The target is a bacterial DUF2190 family protein.

Target sequence: MAALTEDRRLEKYDGDELPYKVAANTTIYANSLVCLNTSGYAVPAADTENYKFLGVATEYVDNSAGANGDKSVRVWRKGVFEFGASALGITNLGDNVHVLDDQTVGTAAQATNDIACGKIAGFRSATSVLVDIDMR

Starting binder sequence: SNYSSQDLAYEAQLYFLEQMRKGRDFESLAEEIISLKSDEEIVNFFRNNLSLFREVSDEEVVKFYRELREYLRKNGASEFKRYLEFYR

Backbone model:
């Protein structure tokens, strides 16, 4: 079976925000960078092998006393957001940036793992940048 | 020096935003910068217009200039201007 022979049913969702189940014993802070851990649960972003970047948390979620999946967090999959960064230069405008932690991004040279999260869209302070995120 | 490449990048971005807010055409400002020829002209331009550059060596000023020039030549002034527009 390769091609359709009839219409398929489909519901369209916005896709700008998506819910993800939160890991056990985990707190996620509003406006933080969020990853999936190796078990497929949302965690604070970290430069950790095999983490996958999700986006930016829209809300605070306290699952510190819960099991895997006891709570969910809604995550912005797209947007331009301010995050911490250091030792970037003017030539990094438009470059990919990588997760360093749940509030900080860096170049591939500054990171240990290859967890890309967006592109540098500008310098916001001596210690922060605008990150253009598009995971949709 | 005590200042990173990011300190210099941020200072330069503030300078460009200030010039644009005063009504200066961004493309002519970029052309003025690209047209600097000697290390002396470069150092004088940046130190006279961007006070943070008085706190770094001639070599660091020239290095920053070369990076900015290469960025502008590669990507065009309009791409840099697009990033500045996030500041309204």
């Amino acid at each position: 079976m390769a091609a359709l022979t009839e219409d398929r049913r489909l519901e369209k969702y916005d896709g700008d925000e998506l819910p993800y189940k939160v890991a056990a014993n985990t707190t996620i802070y509003a406006n933080s960078l969020v990853c999936l851990n190796t078990s497929g649960y949302a965690v604070p972003a970290a430069d950790t092998e095999n983490y996958k970047f999700l986006g930016v948390a829209t809300e605070y979620v306290d699952n510190s006393a819960g099991a895997n999946g006891d709570k969910s967090v809604r995550v912005w999959r797209k947007g331009v957001f301010e995050f911490g960064a250091s030792a970037l230069g003017i030539t990094n405008l438009g470059d990919n940036v990588h997760v360093l932690d749940d509030q900080t991004v860096g170049t591939a040279a500054q990171a240990t793992n290859d967890i890309a999260c967006g592109k540098i869209a500008g310098f916001r302070s001596a210690t922060s940048v605008l990150v253009d995120i598009d995971m949709r | 020096s005590n200042y990173s490449s990011q300190d210099l990048a941020y200072e330069a971005q503030l300078y460009f935003l200030e010039q644009m807010r005063k009504g200066r055409d961004f493309e002519s400002l970029a052309e003025e910068i690209i047209s600097l020829k000697s290390d002396e002209e470069i150092v004088n331009f940046f130190r006279n217009n961007l006070s943070l550059f008085r706190e770094v060596s001639d070599e660091e000023v020239v290095k920053f200039y070369r990076e900015l020039r290469e960025y502008l030549r590669k990507n065009g002034a309009s791409e840099f201007k697009r990033y500045l527009e996030f500041y309204r």

None of these binders has been made or tested, so every structure and binding effect here is a prediction.

## Mutant 1: D7E/Y10L

In the binder's first helix, D7 grazes the target's A126, and Y10 lies against its F123, R124 and S125. Does D7E/Y10L hold the target more firmly than the starting design, our initial template?

Yes, more firmly, in the prediction. The longer E7 packs against A126, and L10 keeps the tyrosine's partners. The binder's Q6 and Y71 gain hydrogen bonds to the target backbone, though its E67 and F80 lose some packing. Extra reach at 7 or a trimmer fit at 10 could be responsible. This mutant becomes the template.

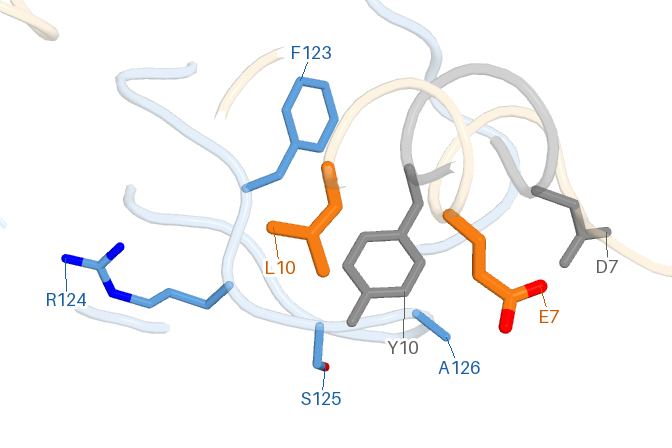
D7E/Y10L beside target F123, R124, S125 and A126, with old side chains gray, new ones orange and target residues blue. Dashes in these pictures mark polar contacts in a single prediction; the discussion ignores those that don't recur across predictions.

## Mutant 2: Y83F

The binder's Y83, in helix 6, touches the target's A121 and hydrogen-bonds to its D132. What does Y83F do to complex formation?

It is predicted to be strongly disfavored, and no reliable binding pose emerges. Only the hydroxyl has gone, which suggests that this site needs a polar tip on the ring.

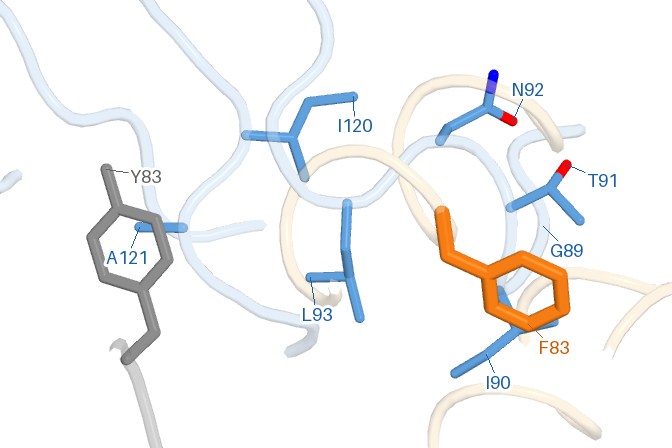
Y83F overlaid on the template's pose, near target L93, I120 and A121.

## Mutant 3: F64M/Y71F

In binder helix 5, F64 rests on the target's I90, while Y71 touches its T91 and L93 and hydrogen-bonds to the L93 backbone. Is binding gained or reduced with F64M/Y71F?

Predicted binding is sharply reduced, and the binder's placement becomes uncertain. Methionine replaces a rigid ring with a flexible chain, and phenylalanine cannot make the hydrogen bond. Either might be costly.

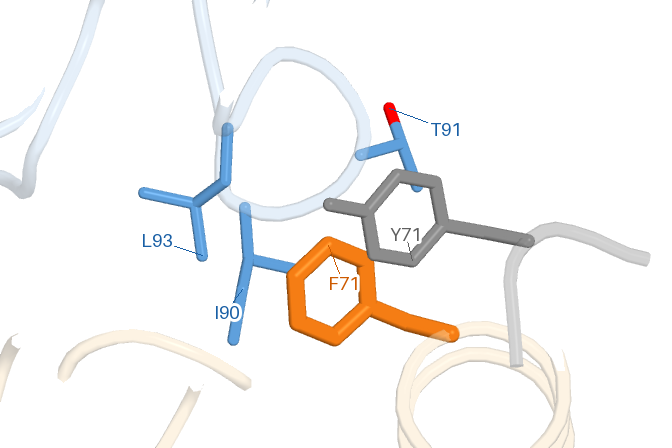
Y71F with target I90, T91 and L93.

## Mutant 4: Q6R/R21N

The binder's Q6 hydrogen-bonds to the target backbone along A85 to L88 and at S125 and A126. Its R21, farther along helix 1, has no lasting target contact. Does Q6R/R21N reduce binding?

Yes, drastically, according to the model, which finds no convincing complex. Q6R is the likelier cause: glutamine's amide both donates and accepts hydrogen bonds, whereas the longer arginine side chain only donates.

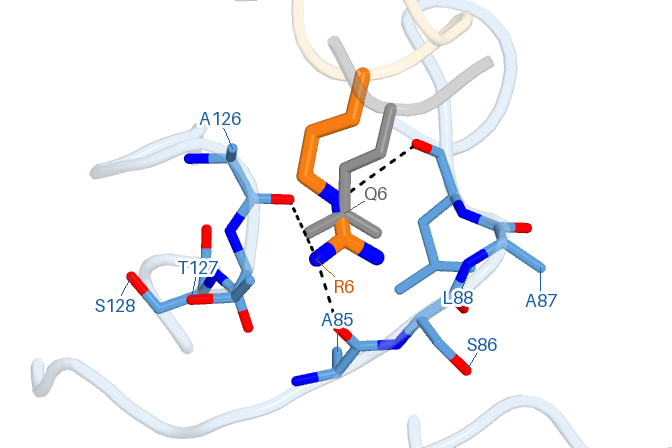
Q6R among target A85 to L88 and A126 to S128.

## Mutant 5: F80L/R88N

F80, in binder helix 6, leans on the target's L93, while the binder's terminal R88 has no regular partner on the target. Is F80L/R88N worse at binding than the template?

Yes, it is predicted to be far worse, with no dependable pose. Leucine is still hydrophobic but may not fill the space the ring occupied. R88N could also contribute.

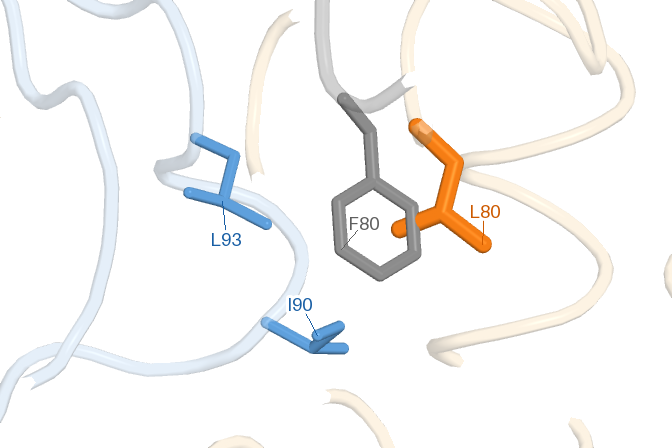
F80L superimposed on the template's pose, beside target I90 and L93.

## Mutant 6: A9E/L10V

The binder's A9 nestles against the target's G89, I90 and F123, and L10 meets its F123, R124 and S125. Does A9E/L10V leave the target more firmly bound?

No, far less firmly in the model, which cannot settle on a pose. Glutamate probably forces bulk and charge into a tight, nonpolar spot. Valine is also shorter than leucine and less comfortable in a helix.

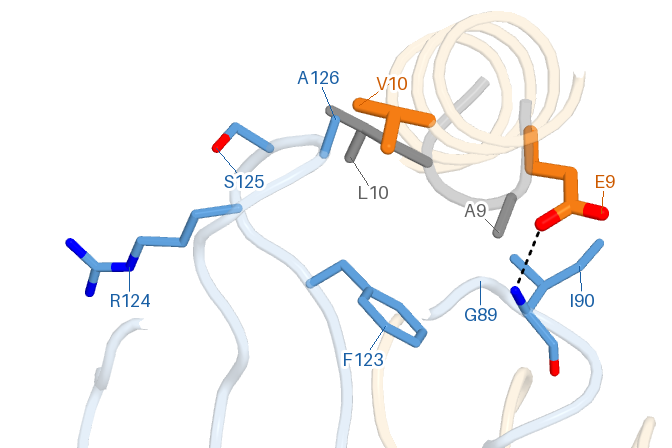
A9E/L10V near target G89, I90 and F123 to A126.

## Mutant 7: Y71H/F86H

The binder's Y71 contacts the target's T91 and L93, hydrogen-bonding to the latter's backbone. F86, in binder helix 6, has no steady target contact in this template. How does Y71H/F86H affect complex formation?

It is predicted to be disfavored. H71 still touches L93 but loses both the T91 contact and the hydrogen bond, plausibly because histidine is too short. H86 finds no consistent partner.

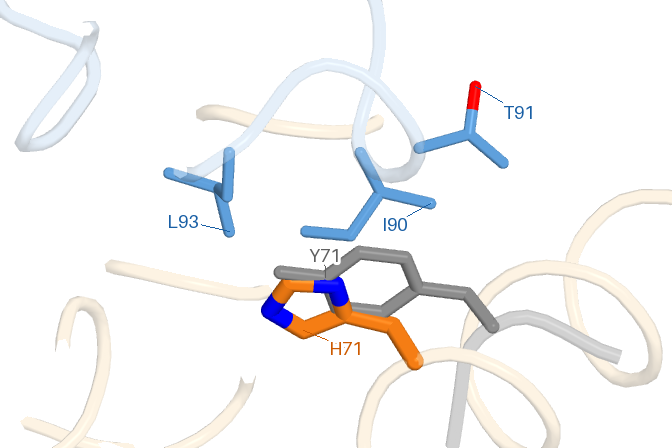
Y71H alongside target I90, T91 and L93.

## Mutant 8: E7S/F80N

The binder's E7 rests on the target's A126, and F80 on its L93. Does E7S/F80N gain binding or give some up?

It gives up a great deal in the prediction, leaving no credible pose. Serine may fall short of A126, and polar asparagine is a poor partner for leucine. Both mutants at position 80 fit a need for a large hydrophobic group, though neither isolates it.

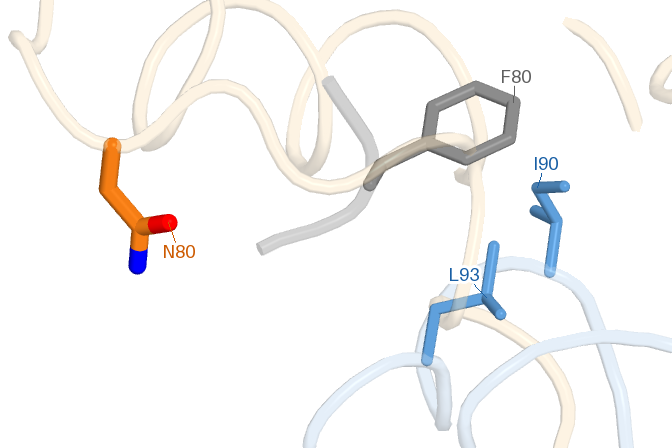
F80N laid over the template's pose, with target I90 and L93.

## Mutant 9: Q6W

Besides hydrogen-bonding to the target backbone, the binder's Q6 packs among the target's S86, L88, F123 and A126. Does Q6W reduce binding?

Yes, predicted binding falls steeply, and no trustworthy complex forms. This time the mutation stands alone. Tryptophan, like arginine, is probably too large and cannot reproduce the amide's hydrogen bonding.

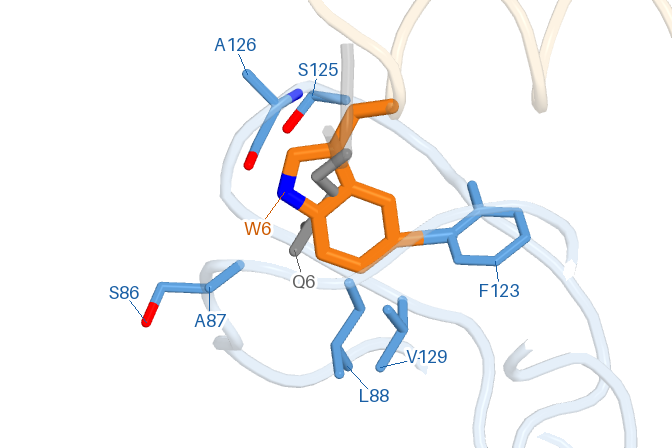
Q6W amid target S86, A87, L88, F123, S125 and A126.

## Mutant 10: Q13L/F86Y

Q13, in binder helix 1, touches the target's G122 and F123 and hydrogen-bonds to the F123 backbone. The binder's F86 has no steady hold on the target. Is Q13L/F86Y a worse binder than the template?

No, it is predicted to be better. L13 gives up the hydrogen bond but offers F123 a nonpolar surface, while Y86 packs on the target's V80 and hydrogen-bonds to its D132. Either could explain the gain, and both carry forward in the new template.

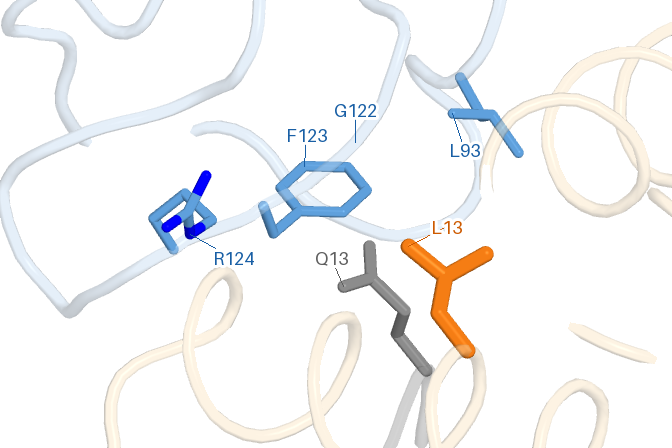
Q13L near target L93, G122, F123 and R124.

## Mutant 11: S5D/Y83F

S5, early in binder helix 1, hydrogen-bonds to the backbone of the target's L88. The binder's Y83 now lies against the target's L93, G94 and A121. Does S5D/Y83F grip the target more firmly?

No, the modelled grip is much weaker, with no well-defined pose. Aspartate may break serine's hydrogen bond, and Y83F was already damaging alone. Y83 no longer bonds to D132 in this template, however, so that bond may not be the whole story.

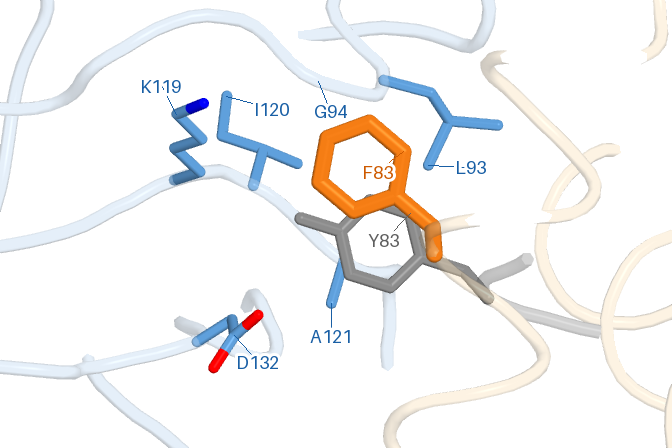
Y83F with target L93, G94, A121 and D132.

## Mutant 12: L10D/Y87F

The binder's L10 packs against the target's F123 and R124, while Y87, in helix 6, only brushes its A121. What happens to complex formation with L10D/Y87F?

It is predicted to be heavily disfavored, and the pose is unresolved. Despite the positive R124 nearby, a short, charged aspartate probably covers F123 poorly. Y87's hydroxyl may matter too, since this residue hydrogen-bonds to the target backbone in the starting design.

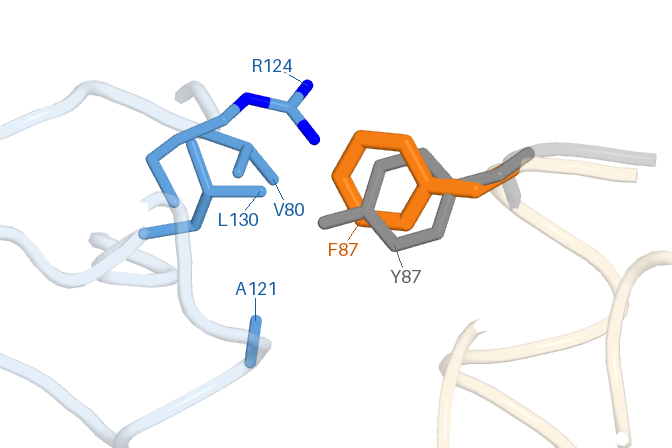
Y87F near target V80, A121, R124 and L130.

## Mutant 13: L10F/L13H

The binder's L10 and L13 both press on the target's F123, with L10 also reaching its R124. Does binding rise or fall with L10F/L13H?

It falls a long way in the prediction. F10 keeps leucine's partners and adds the target's S125, but H13 only skims G122 and F123, and the binder's Q6 loses its hydrogen bond to S125. Since the starting design accommodates a ring at 10, poorer packing at 13 is the likelier explanation.

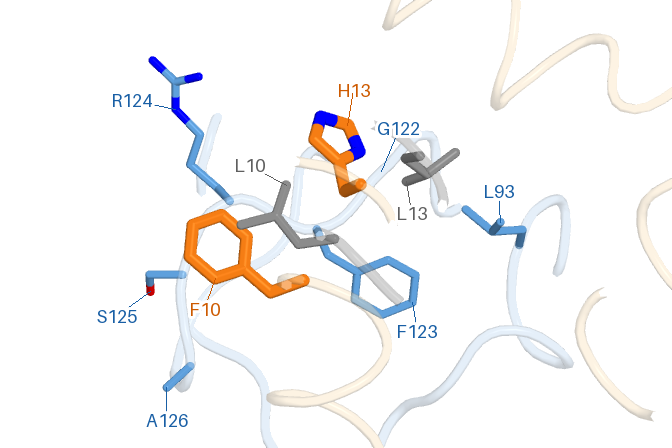
L10F/L13H beside target L93 and G122 to A126.

## Mutant 14: L84V

L84, in binder helix 6, makes no persistent contact with the target. Does L84V reduce binding?

No, it increases predicted binding. V84 has no steady target contact either, but the binder's F80 regains its packing on the target's I90, while the binder's R82 loses a salt bridge to the target's D132. The helix may settle differently, though the contacts offer no clear explanation. This becomes the template.

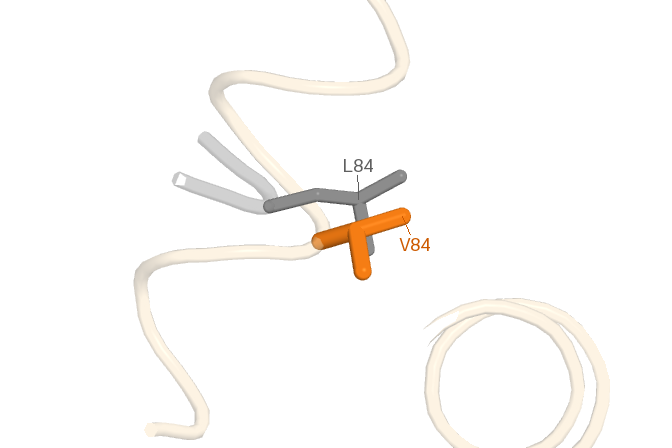
L84V, with no target residue close enough to be drawn.

## Mutant 15: E7D/I42V

The binder's E7 lies against the target's A126, while I42, in helix 3, has no stable target contact. Is E7D/I42V worse at binding than the template?

Yes, much worse in the model, with no secure placement. Aspartate keeps the charge but shortens the reach toward A126. The starting design docks with D7, though, so I42V may share the blame, perhaps by loosening the binder's fold.

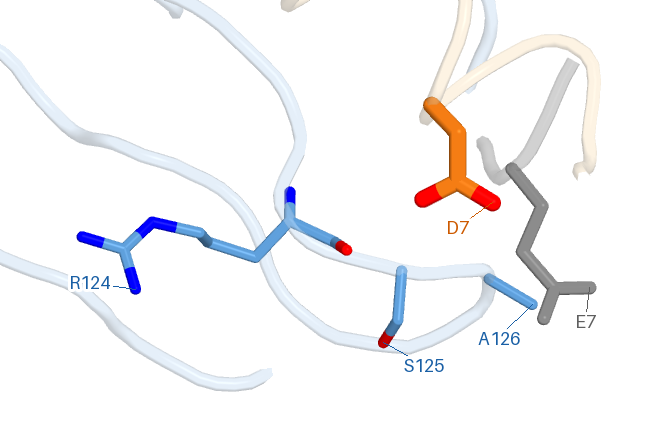
E7D next to target R124, S125 and A126.

## Mutant 16: S5D/K63E

The binder's S5 hydrogen-bonds to the target's L88 backbone, and K63, in helix 5, has no steady partner on the target. Does S5D/K63E bind more firmly than the template?

No, it is expected to bind less firmly. D5 loses the hydrogen bond and merely grazes the target's L88 and G89, while E63 stays unengaged. A likely reason is that serine's hydroxyl can donate a hydrogen bond, which a charged aspartate side chain cannot.

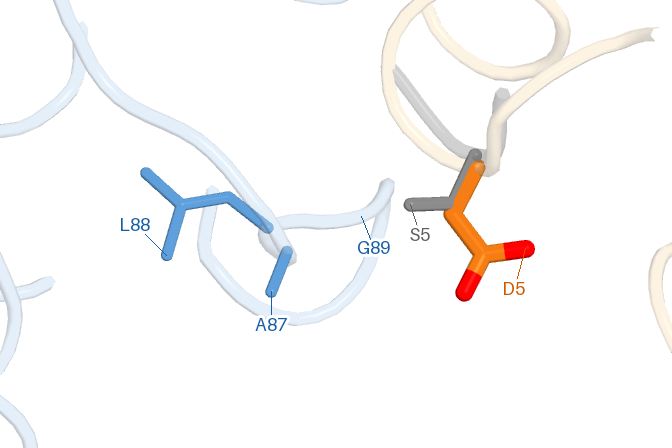
S5D by target A87, L88 and G89.

## Mutant 17: E67Q/Y83F

E67, in binder helix 5, touches the target's T91, and Y83 meets its L93, G94 and A121. How does complex formation respond to E67Q/Y83F?

It is predicted to be strongly disfavored, without a reliable pose. E67Q removes a charge while roughly preserving shape. Every mutant carrying Y83F has fared similarly, making the missing hydroxyl the main suspect.

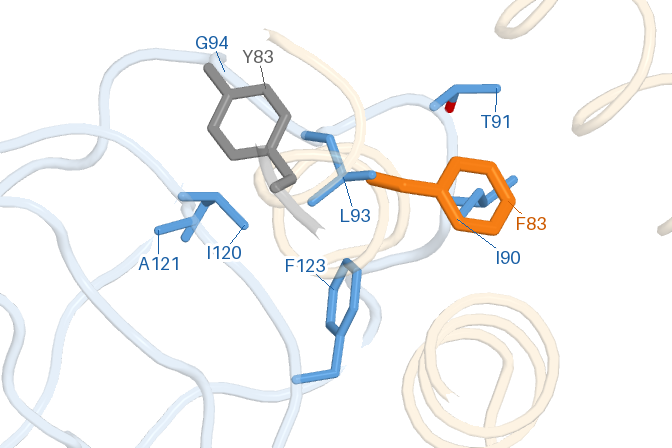
Y83F placed on the template's pose, near target T91, L93, G94 and A121.

## Mutant 18: S5D/E85R

The binder's S5 holds the target's L88 backbone by a hydrogen bond, whereas its E85, in helix 6, has no lasting target contact. Is binding gained or reduced with S5D/E85R?

Predicted binding is greatly reduced, and the pose is uncertain. Losing serine's hydrogen bond probably hurts again. The drop exceeds that of S5D/K63E, so the charge reversal at 85 may add a cost that the contacts don't explain.

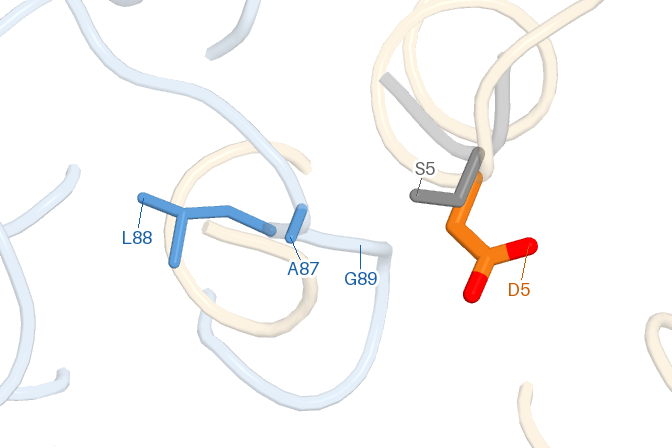
S5D overlaid on the template's pose, beside target A87, L88 and G89.

## What this target wants

The best design is mutant 14, carrying D7E/Y10L/Q13L/L84V/F86Y. It is predicted to bind far better than the starting design, with a confidently modelled interface.

Final binder sequence: SNYSSQELALEALLYFLEQMRKGRDFESLAEEIISLKSDEEIVNFFRNNLSLFREVSDEEVVKFYRELREYLRKNGASEFKRYVEYYR

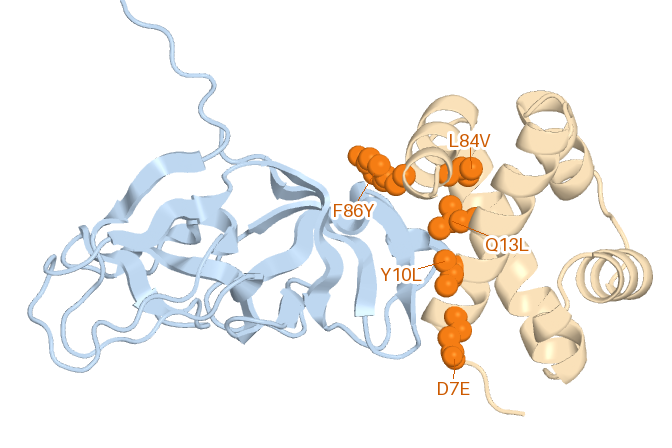
The final complex, with the target pale blue, the binder pale orange and side chains that differ from the start as orange spheres.

In binder helix 1, the predictions favor small or slender polar groups that meet the target's backbone: serine at 5 and, above all, glutamine at 6. They also favor glutamate at 7 to reach the target's A126, a small alanine at 9, and leucines at 10 and 13 against the target's F123.

In binder helices 5 and 6, they favor keeping the aromatic F64, Y71, F80 and Y83 over the target's I90, T91 and L93. Y83 needs its hydroxyl, and the tyrosines at 86 and 87 add hydrogen bonds to the target's D132 and F123 backbone, respectively. Valine is preferred to leucine at 84, apparently for indirect reasons.

The predictions argue against bulk at binder position 6, negative charge at 5, 9 or 10, histidine at 13 or 71, smaller side chains at 80, and trading interface tyrosines for phenylalanine. Only Q6W, Y83F and L84V were tried alone, so the other preferences are more tentative.